Changing a nanobody one residue at a time against a LytR/AlgR family regulator

The target is a LytR/AlgR family response regulator transcription factor from Bifidobacterium, possibly a single domain of it.

Target sequence: MRIPLADIRYLDVRRNYVTVHADRDYTVKRPLGEFEAELGDGFCRVGRAMIVNLRRIRCVGRSSVQLTDGTTLPLPRGAYEPLNRAIIDQT

Starting nanobody, numbered sequentially along the chain: EVQLVESGGGQVETGGSLRLSCQASGSIDSIGMMAWFRQRPGKEREFVATIQEMDGGTTYGSSVKGRFTISRDNAKSTVYLQMNSLKPEDTAVYYCYAWLAGRRSWGQGTQVTVSS

The two are predicted to dock like this:
């Protein structure tokens, strides 16, 4: 992958197709777990289907997260506490 | 750019209470989360409490849960930490913290000393 990590806002998956949401969308046929391993500590897995760039988070609610560009992503049940912990740990 | 100024620190006896305040100024519209951290003598800085801008949700460190309460003024520029049932191990410099779209801002800290 040749996209600068800072340009990546979040990733999501449908089946085995991961979309990397950066300056534009890039879709590849790879498991989300492989991206999770490659992206490292600046990114946080959110549920089964999403990875979010922690530096792109503006704020977190119990059912959603808002990114710095205004995008609002739903948080699956159980994702609030781990995501807050990831932000705190990046501090 | 955001500036954070803590106040309310001081000396108190075991079992006492203190209320810390943190006033934010500058580009405060970008703040998504406010928090308190503390640094006890000889220890690393540790998490105390958070409050989220989006829904007012709070989270506490295990050592302060039930004794400390984080809250926000409706004017939205001030966050408080009510500290009850204070113990000597709560002695620390308390820091206000703001999360701003991936950027962090820290206050200069306020000393809390709990005597036996």
């Amino acid at each position: 992958m040749r996209i600068p990590l800072a340009d990546i806002r979040y990733l999501d998956v449908r089946r085995n197709y991961v979309t990397v949401h950066a300056d534009r969308d890039y879709t590849v046929k790879r498991p989300l777990g492989e991206f999770e391993a490659e992206l490292g500590d600046g990114f946080c897995r959110v549920g089964r289907a999403m990875i979010v760039n922690l530096r792109r988070i503006r704020c977190v609610g119990r059912s959603s997260v808002q990114l710095t560009d205004g995008t609002t992503l739903p948080l699956p049940r159980g994702a609030y506490e781990p995501l807050n912990r990831a932000i705190i740990d990046q501090t | 750019e955001v500036q954070l100024v803590e106040s309310g620190g001081g000396q108190v006896e075991t079992g006492g209470s203190l209320r810390l305040s943190c006033q934010a100024s500058g580009s405060i519209d970008s703040i998504g989360m406010m928090a308190w951290f503390r640094q006890r003598p000889g220890k690393e800085r540790e998490f105390v409490a958070t409050i989220q801008e989006m829904d007012g949700g709070t989270t506490y460190g295990s050592s302060v849960k039930g004794r400390f309460t984080i809250s926000r003024d409706n004017a939205k520029s001030t966050v408080y930490l009510q500290m009850n049932s204070l113990k000597p191990e709560d002695t620390a410099v308390y820091y206000c913290y703001a999360w701003l779209a991936g950027r962090r801002s820290w206050g200069q800290g306020t000393q809390v000393t709990v005597s036996s």

All structures and binding effects here are computed predictions, and none has been measured in a laboratory.

Q: The binder's Met54, in CDR2, lies against Cys59, Val60, Gly61 and Gln66 of the target. What does M54Y do?

A: It scores below the starting design, which remains the parent sequence. No reliable binding pose emerges. Flexible methionine may follow this surface in a way that a rigid ring cannot.

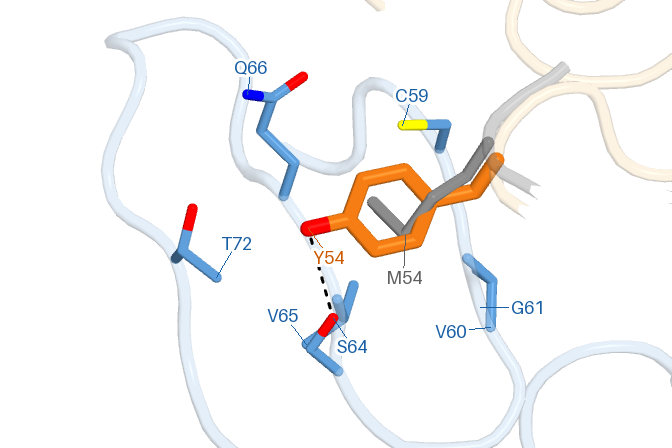
M54Y by target residues Cys59, Val60, Gly61 and Gln66, with the old side chain gray, the new one orange and the target's residues blue. Here and below, any dashes link polar atoms that lie close in one sampled model; the text follows the consensus of the predictions, so the two can differ.

Q: Next door, the binder's Asp55 touches the target's Gly61 and hydrogen-bonds to the backbone of Arg62. How does D55Y fare?

A: Predicted affinity decreases, and the change is dropped. The model cannot place the binder with confidence, perhaps because tyrosine cannot reproduce aspartate's short polar contact.

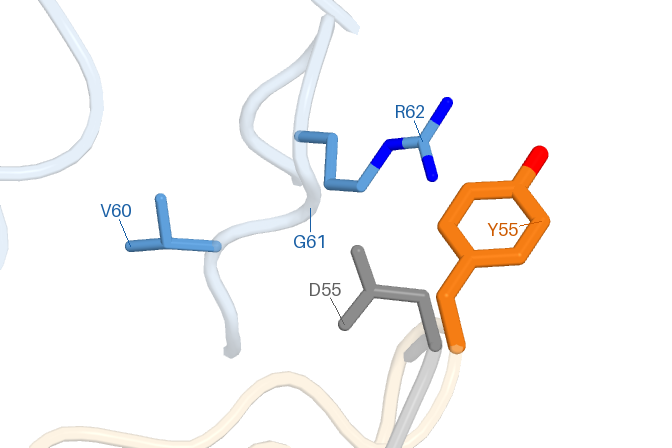
D55Y beside the target's Val60, Gly61 and Arg62.

Q: Glu53, in the binder's CDR2, forms a salt bridge with the target's Arg58. What happens with E53M?

A: The score is about level, so Glu53 stays. Methionine finds no steady partner, and the binder's Met54 loses touch with the target's Gln66. The salt bridge seems to add little overall.

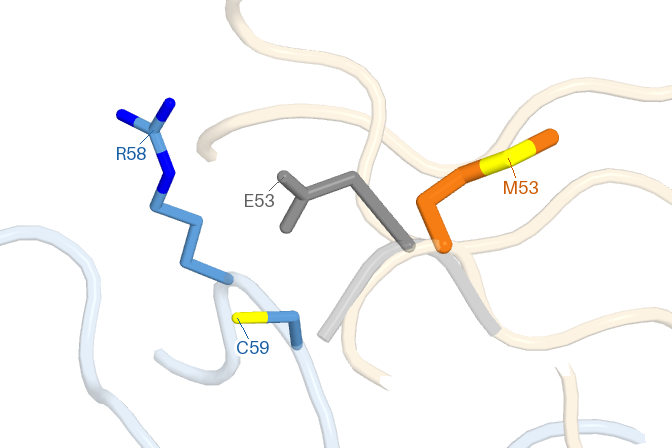
E53M near the target's Arg58 and Cys59.

Q: What about D55G, which removes the binder side chain that meets the target's Gly61 and Arg62?

A: This is expected to reduce affinity and is set aside. The pose is uncertain. Since both a larger and a smaller residue do worse, aspartate probably supplies something specific here, such as a hydrogen bond or loop shape.

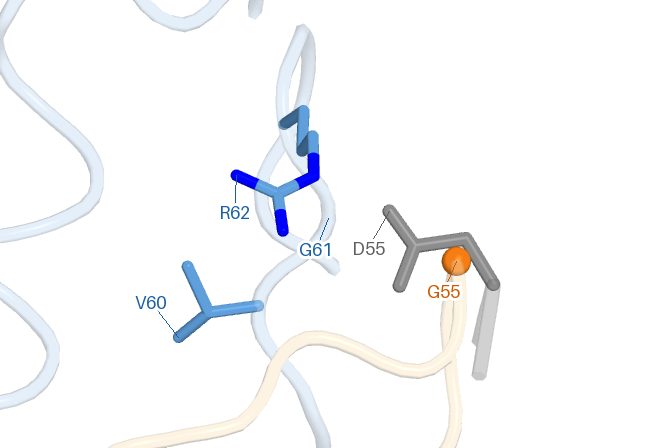
D55G beside the target's Val60, Gly61 and Arg62.

Q: The binder's Ser30, in CDR1, only grazes the target's Arg58. Does S30T matter?

A: Predicted affinity is essentially unchanged, and serine stays. Threonine is just as peripheral, so its extra methyl group apparently has little to touch.

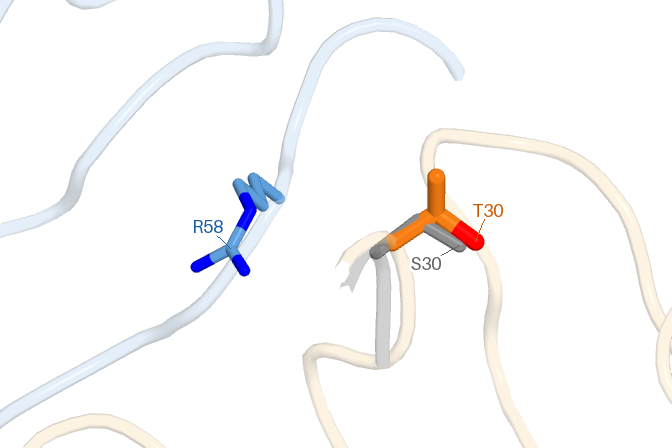
S30T near the target's Arg58.

Q: Gln52, in the binder's CDR2, rests on the target's Val60 and hydrogen-bonds to both that residue's backbone and Asn84. What does Q52N do?

A: It scores below the parent sequence and is discarded. No dependable pose is found. Asparagine keeps the amide but is one carbon shorter, probably too short to bridge both partners.

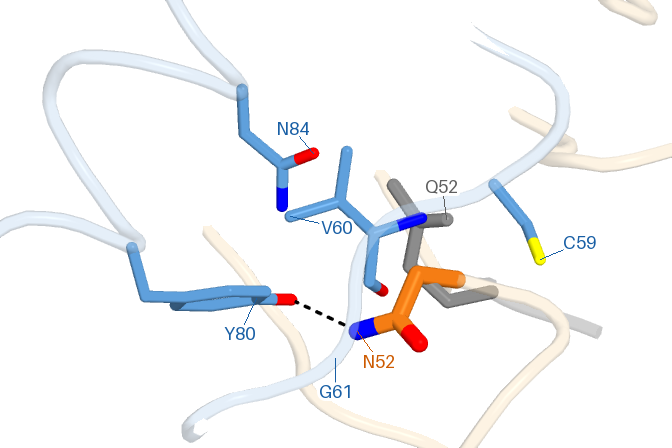
Q52N among the target's Cys59, Val60, Tyr80 and Asn84.

Q: The binder's Thr58, in CDR2, makes only glancing contact with the target's Arg62 and Tyr80. How does T58Y turn out?

A: Predicted affinity increases, and this becomes the parent sequence. The backbone of Tyr58 now hydrogen-bonds to both residues, suggesting that the ring helps seat the loop. The binder's Ile31 gains a backbone hydrogen bond to the target's Arg58, and its Met33 reaches Ile87. Its Met54 trades the target's Gln66 for Ser64, while its Asp55 gives up the bond to Arg62.

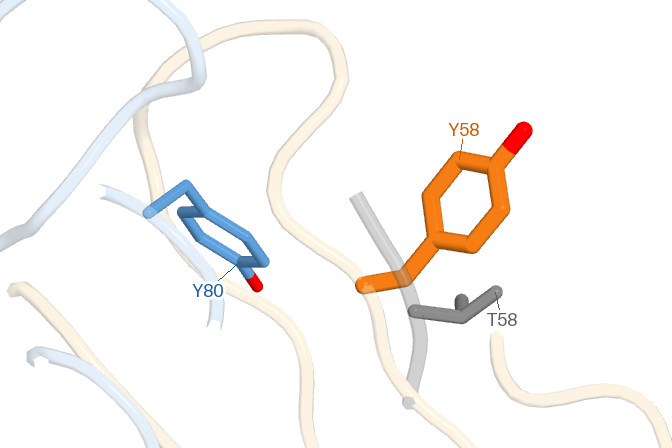
T58Y next to the target's Tyr80.

Q: In this parent sequence, the binder's Thr50, in CDR2, just brushes the target's Asn84. What comes of T50I?

A: It is expected to enhance affinity and is carried forward. Isoleucine packs against Ile88 on a target helix, and that hydrophobic pairing is the likely reason. The binder's Met33 also gains contact with the target's Ile57 and Arg58, although the binder's Thr59 and Trp99 each lose a hydrogen bond.

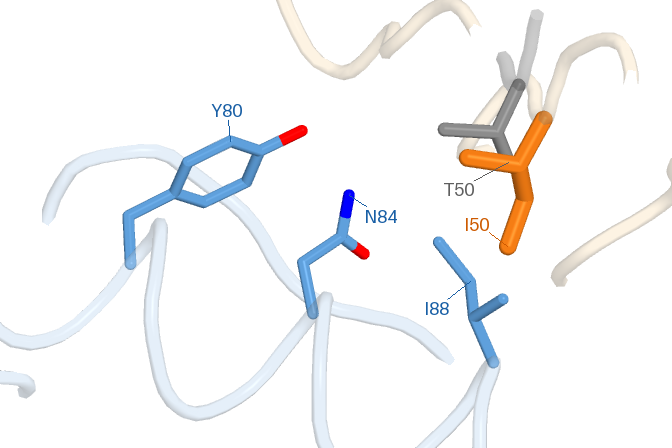
T50I near the target's Tyr80, Asn84 and Ile88.

Q: The binder's Met33, in CDR1, now nestles among the target's Ile57, Arg58, Cys59 and Ile87. What is the effect of M33W?

A: Predicted affinity decreases, so methionine stays. Tryptophan keeps only the Ile87 contact, while the binder's Trp99 loses its own packing there and regains a hydrogen bond to the target's Ile57 backbone. The bulky ring probably fits this space poorly.

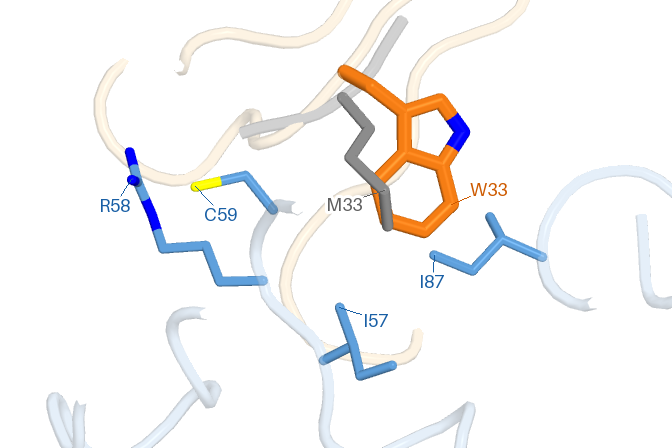
M33W among the target's Ile57, Arg58, Cys59 and Ile87.

Q: Ile31, in the binder's CDR1, hydrogen-bonds through its backbone to the target's Arg58. What does I31N do?

A: It scores far below the parent sequence and is dropped. The model settles on no convincing pose. Asparagine has the same backbone groups, so the hydrophobic side chain may be needed to hold the loop in shape.

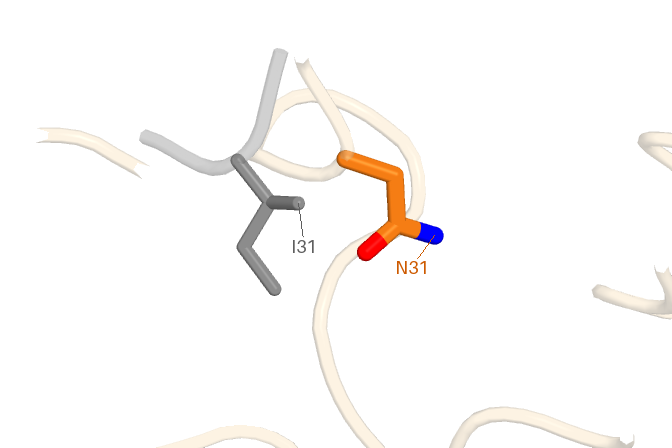
I31N, with no target residue close enough to be drawn.

Q: The binder's Asp29, also in CDR1, bonds to the target's Arg58 through its backbone too. How does D29E fare?

A: Predicted affinity holds steady, and aspartate stays. Glutamate keeps both the charge and the backbone bond, so the added length seems unimportant.

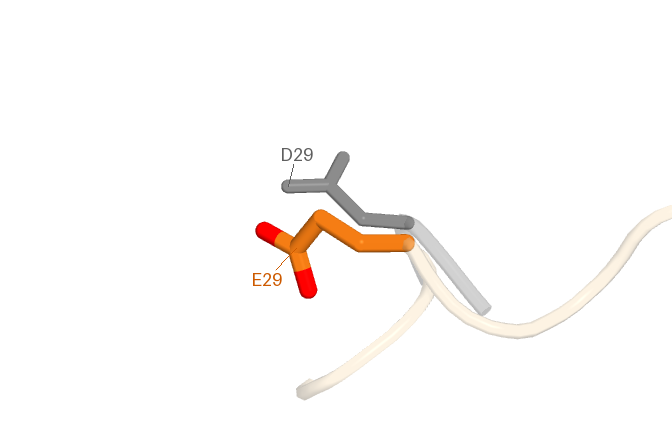
D29E, with no target residue near enough to show.

Q: The binder's Gln52 now touches the target's Cys59 as well as bridging Val60 and Asn84. What happens with Q52H?

A: It scores above the parent sequence and replaces it. Histidine keeps both hydrogen bonds and the Val60 packing. The binder's Met54, Tyr58 and Thr59 recover contacts with the target's Ser64, Arg62 and Tyr80, respectively, while its Ala101 eases off Thr68. The ring plausibly offers the reach that asparagine lacks, with less flexibility than glutamine.

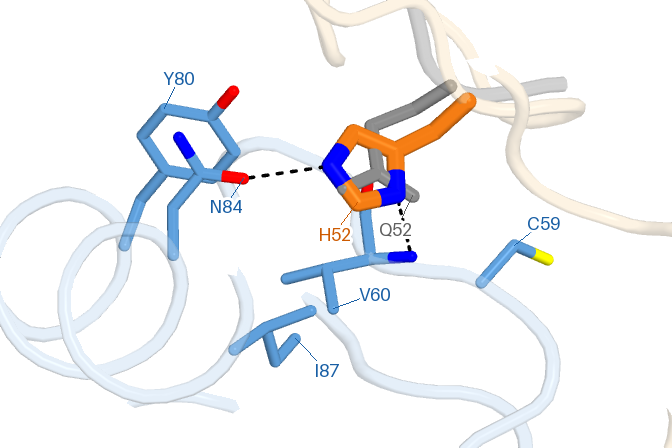
Q52H among the target's Cys59, Val60, Tyr80 and Asn84.

Q: Ala101, in the binder's CDR3, sits at the fringe of the target's Arg55 and Thr68. Does A101V make a difference?

A: The two score about the same, and alanine stays. Valine does pack against Thr68, but this small contact appears to be worth little.

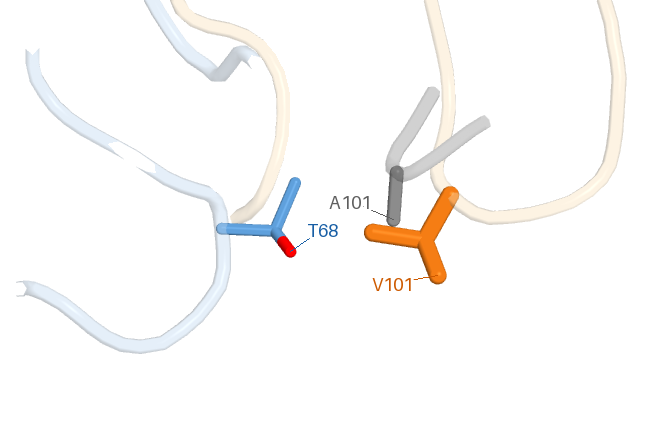
A101V beside the target's Thr68.

Q: What does I31V do to the binder residue whose backbone bonds to the target's Arg58?

A: Predicted affinity hardly moves, and isoleucine stays. Valine only skims Arg58, and the binder's Gly102 loses its bond to the target's Arg55, while its Met33 gains Cys59. Tolerating valine but not asparagine fits a need for hydrophobic character here.

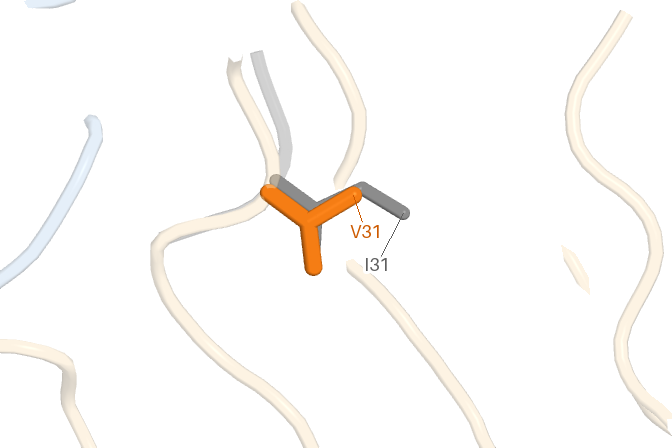
I31V, with no target residue within drawing range.

Q: The backbone of Gly56, in the binder's CDR2, hydrogen-bonds to the target's Arg62. How about G56T?

A: It is expected to reduce affinity and is not kept. That bond survives, but the binder's Tyr58 loses its bond to Arg62, and its Asp29 and Ile31 lose theirs to the target's Arg58. A branched residue may strain the turn and shift the binder.

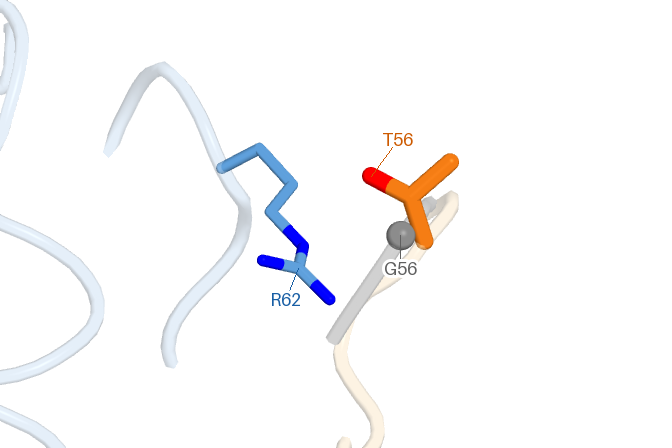
G56T next to the target's Arg62.

Q: Gly102, in the binder's CDR3, makes a backbone hydrogen bond to the target's Arg55. What comes of G102Y?

A: The score stays about even, and glycine remains. Tyrosine loses the bond and only brushes the target's Arg55 and Arg56, suggesting that this edge contributes little.

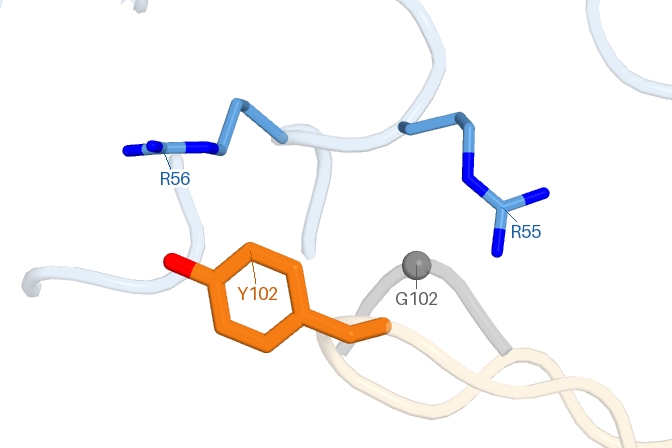
G102Y near the target's Arg55 and Arg56.

Q: The binder's Tyr58 bonds through its backbone to the target's Arg62 and Tyr80. What does Y58F do?

A: Predicted affinity is about the same, so tyrosine stays. Both bonds persist, though the binder's Trp99 slips off the target's Thr91. The gain over threonine therefore probably comes from the ring, with little help from the hydroxyl.

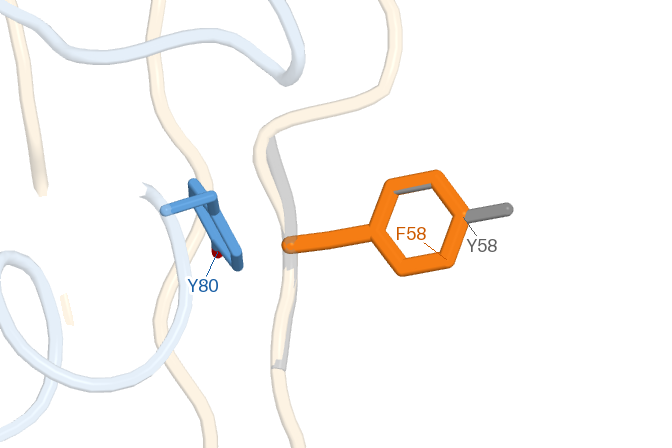
Y58F next to the target's Tyr80.

Q: Gly57, in the binder's CDR2, lightly touches the target's Val60, Gly61 and Tyr80. How does G57D fare?

A: Predicted affinity decreases sharply, and the change is dropped. Aspartate forms a salt bridge with the target's Arg62 and packs on Tyr80, but the binder's Gly56 and Tyr58 both lose their backbone bonds to Arg62. The new charge pair seems to cost a more valuable loop arrangement.

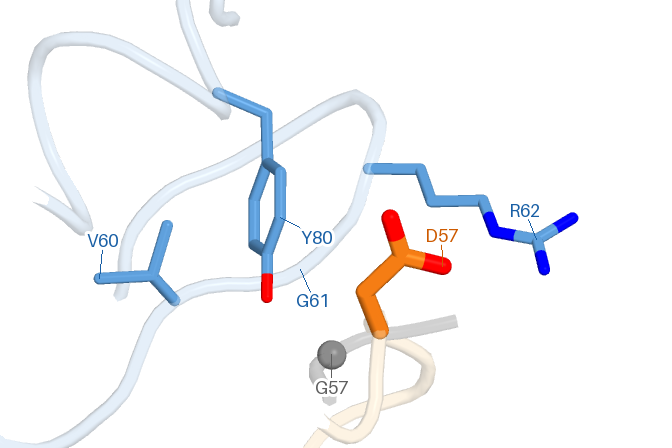
G57D among the target's Val60, Gly61, Arg62 and Tyr80.

The best design overall carries T50I/Q52H/T58Y. It scores far above the starting design, with a confidently predicted interface.

Final sequence: EVQLVESGGGQVETGGSLRLSCQASGSIDSIGMMAWFRQRPGKEREFVAIIHEMDGGYTYGSSVKGRFTISRDNAKSTVYLQMNSLKPEDTAVYYCYAWLAGRRSWGQGTQVTVSS

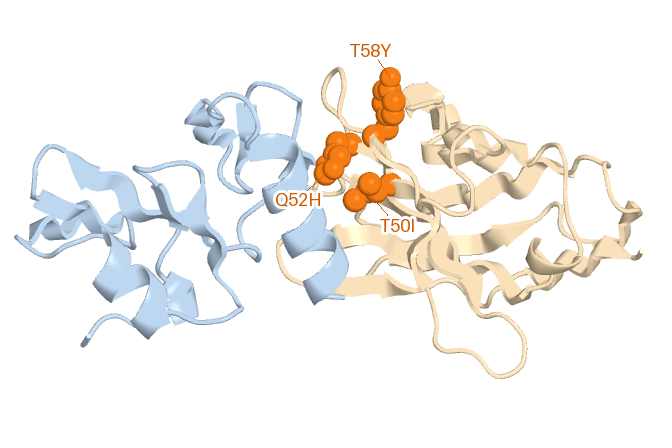
The final complex, with the target pale blue, the binder pale orange and the side chains that differ from the start as orange spheres.

For this target, the predictions favor a closely fitted CDR2. That means hydrophobic isoleucine at binder position 50 against the target's Ile88, histidine at 52 bridging Val60 and Asn84, and flexible methionine at 54 along Cys59 to Gly61. They also favor keeping aspartate at 55, glycines at 56 and 57, and an aromatic ring at 58, an arrangement that presents the binder's backbone to the target's Arg62 and Tyr80.

In CDR1, they favor a branched hydrophobic residue at 31 and methionine at 33, against the target's Ile57, Arg58 and Ile87. The binder's Phe37, Phe47, Tyr97 and Trp99 cover the target's Ile87, Ile88 and Thr91, though no round changes them. The substitutions tried at binder positions 29, 30, 53, 101 and 102 make little predicted difference.

The predictions argue against bulky rings at binder positions 33, 54 and 55, a shorter amide at 52, a polar residue at 31, and side chains at 56 or 57, even one that brings a salt bridge.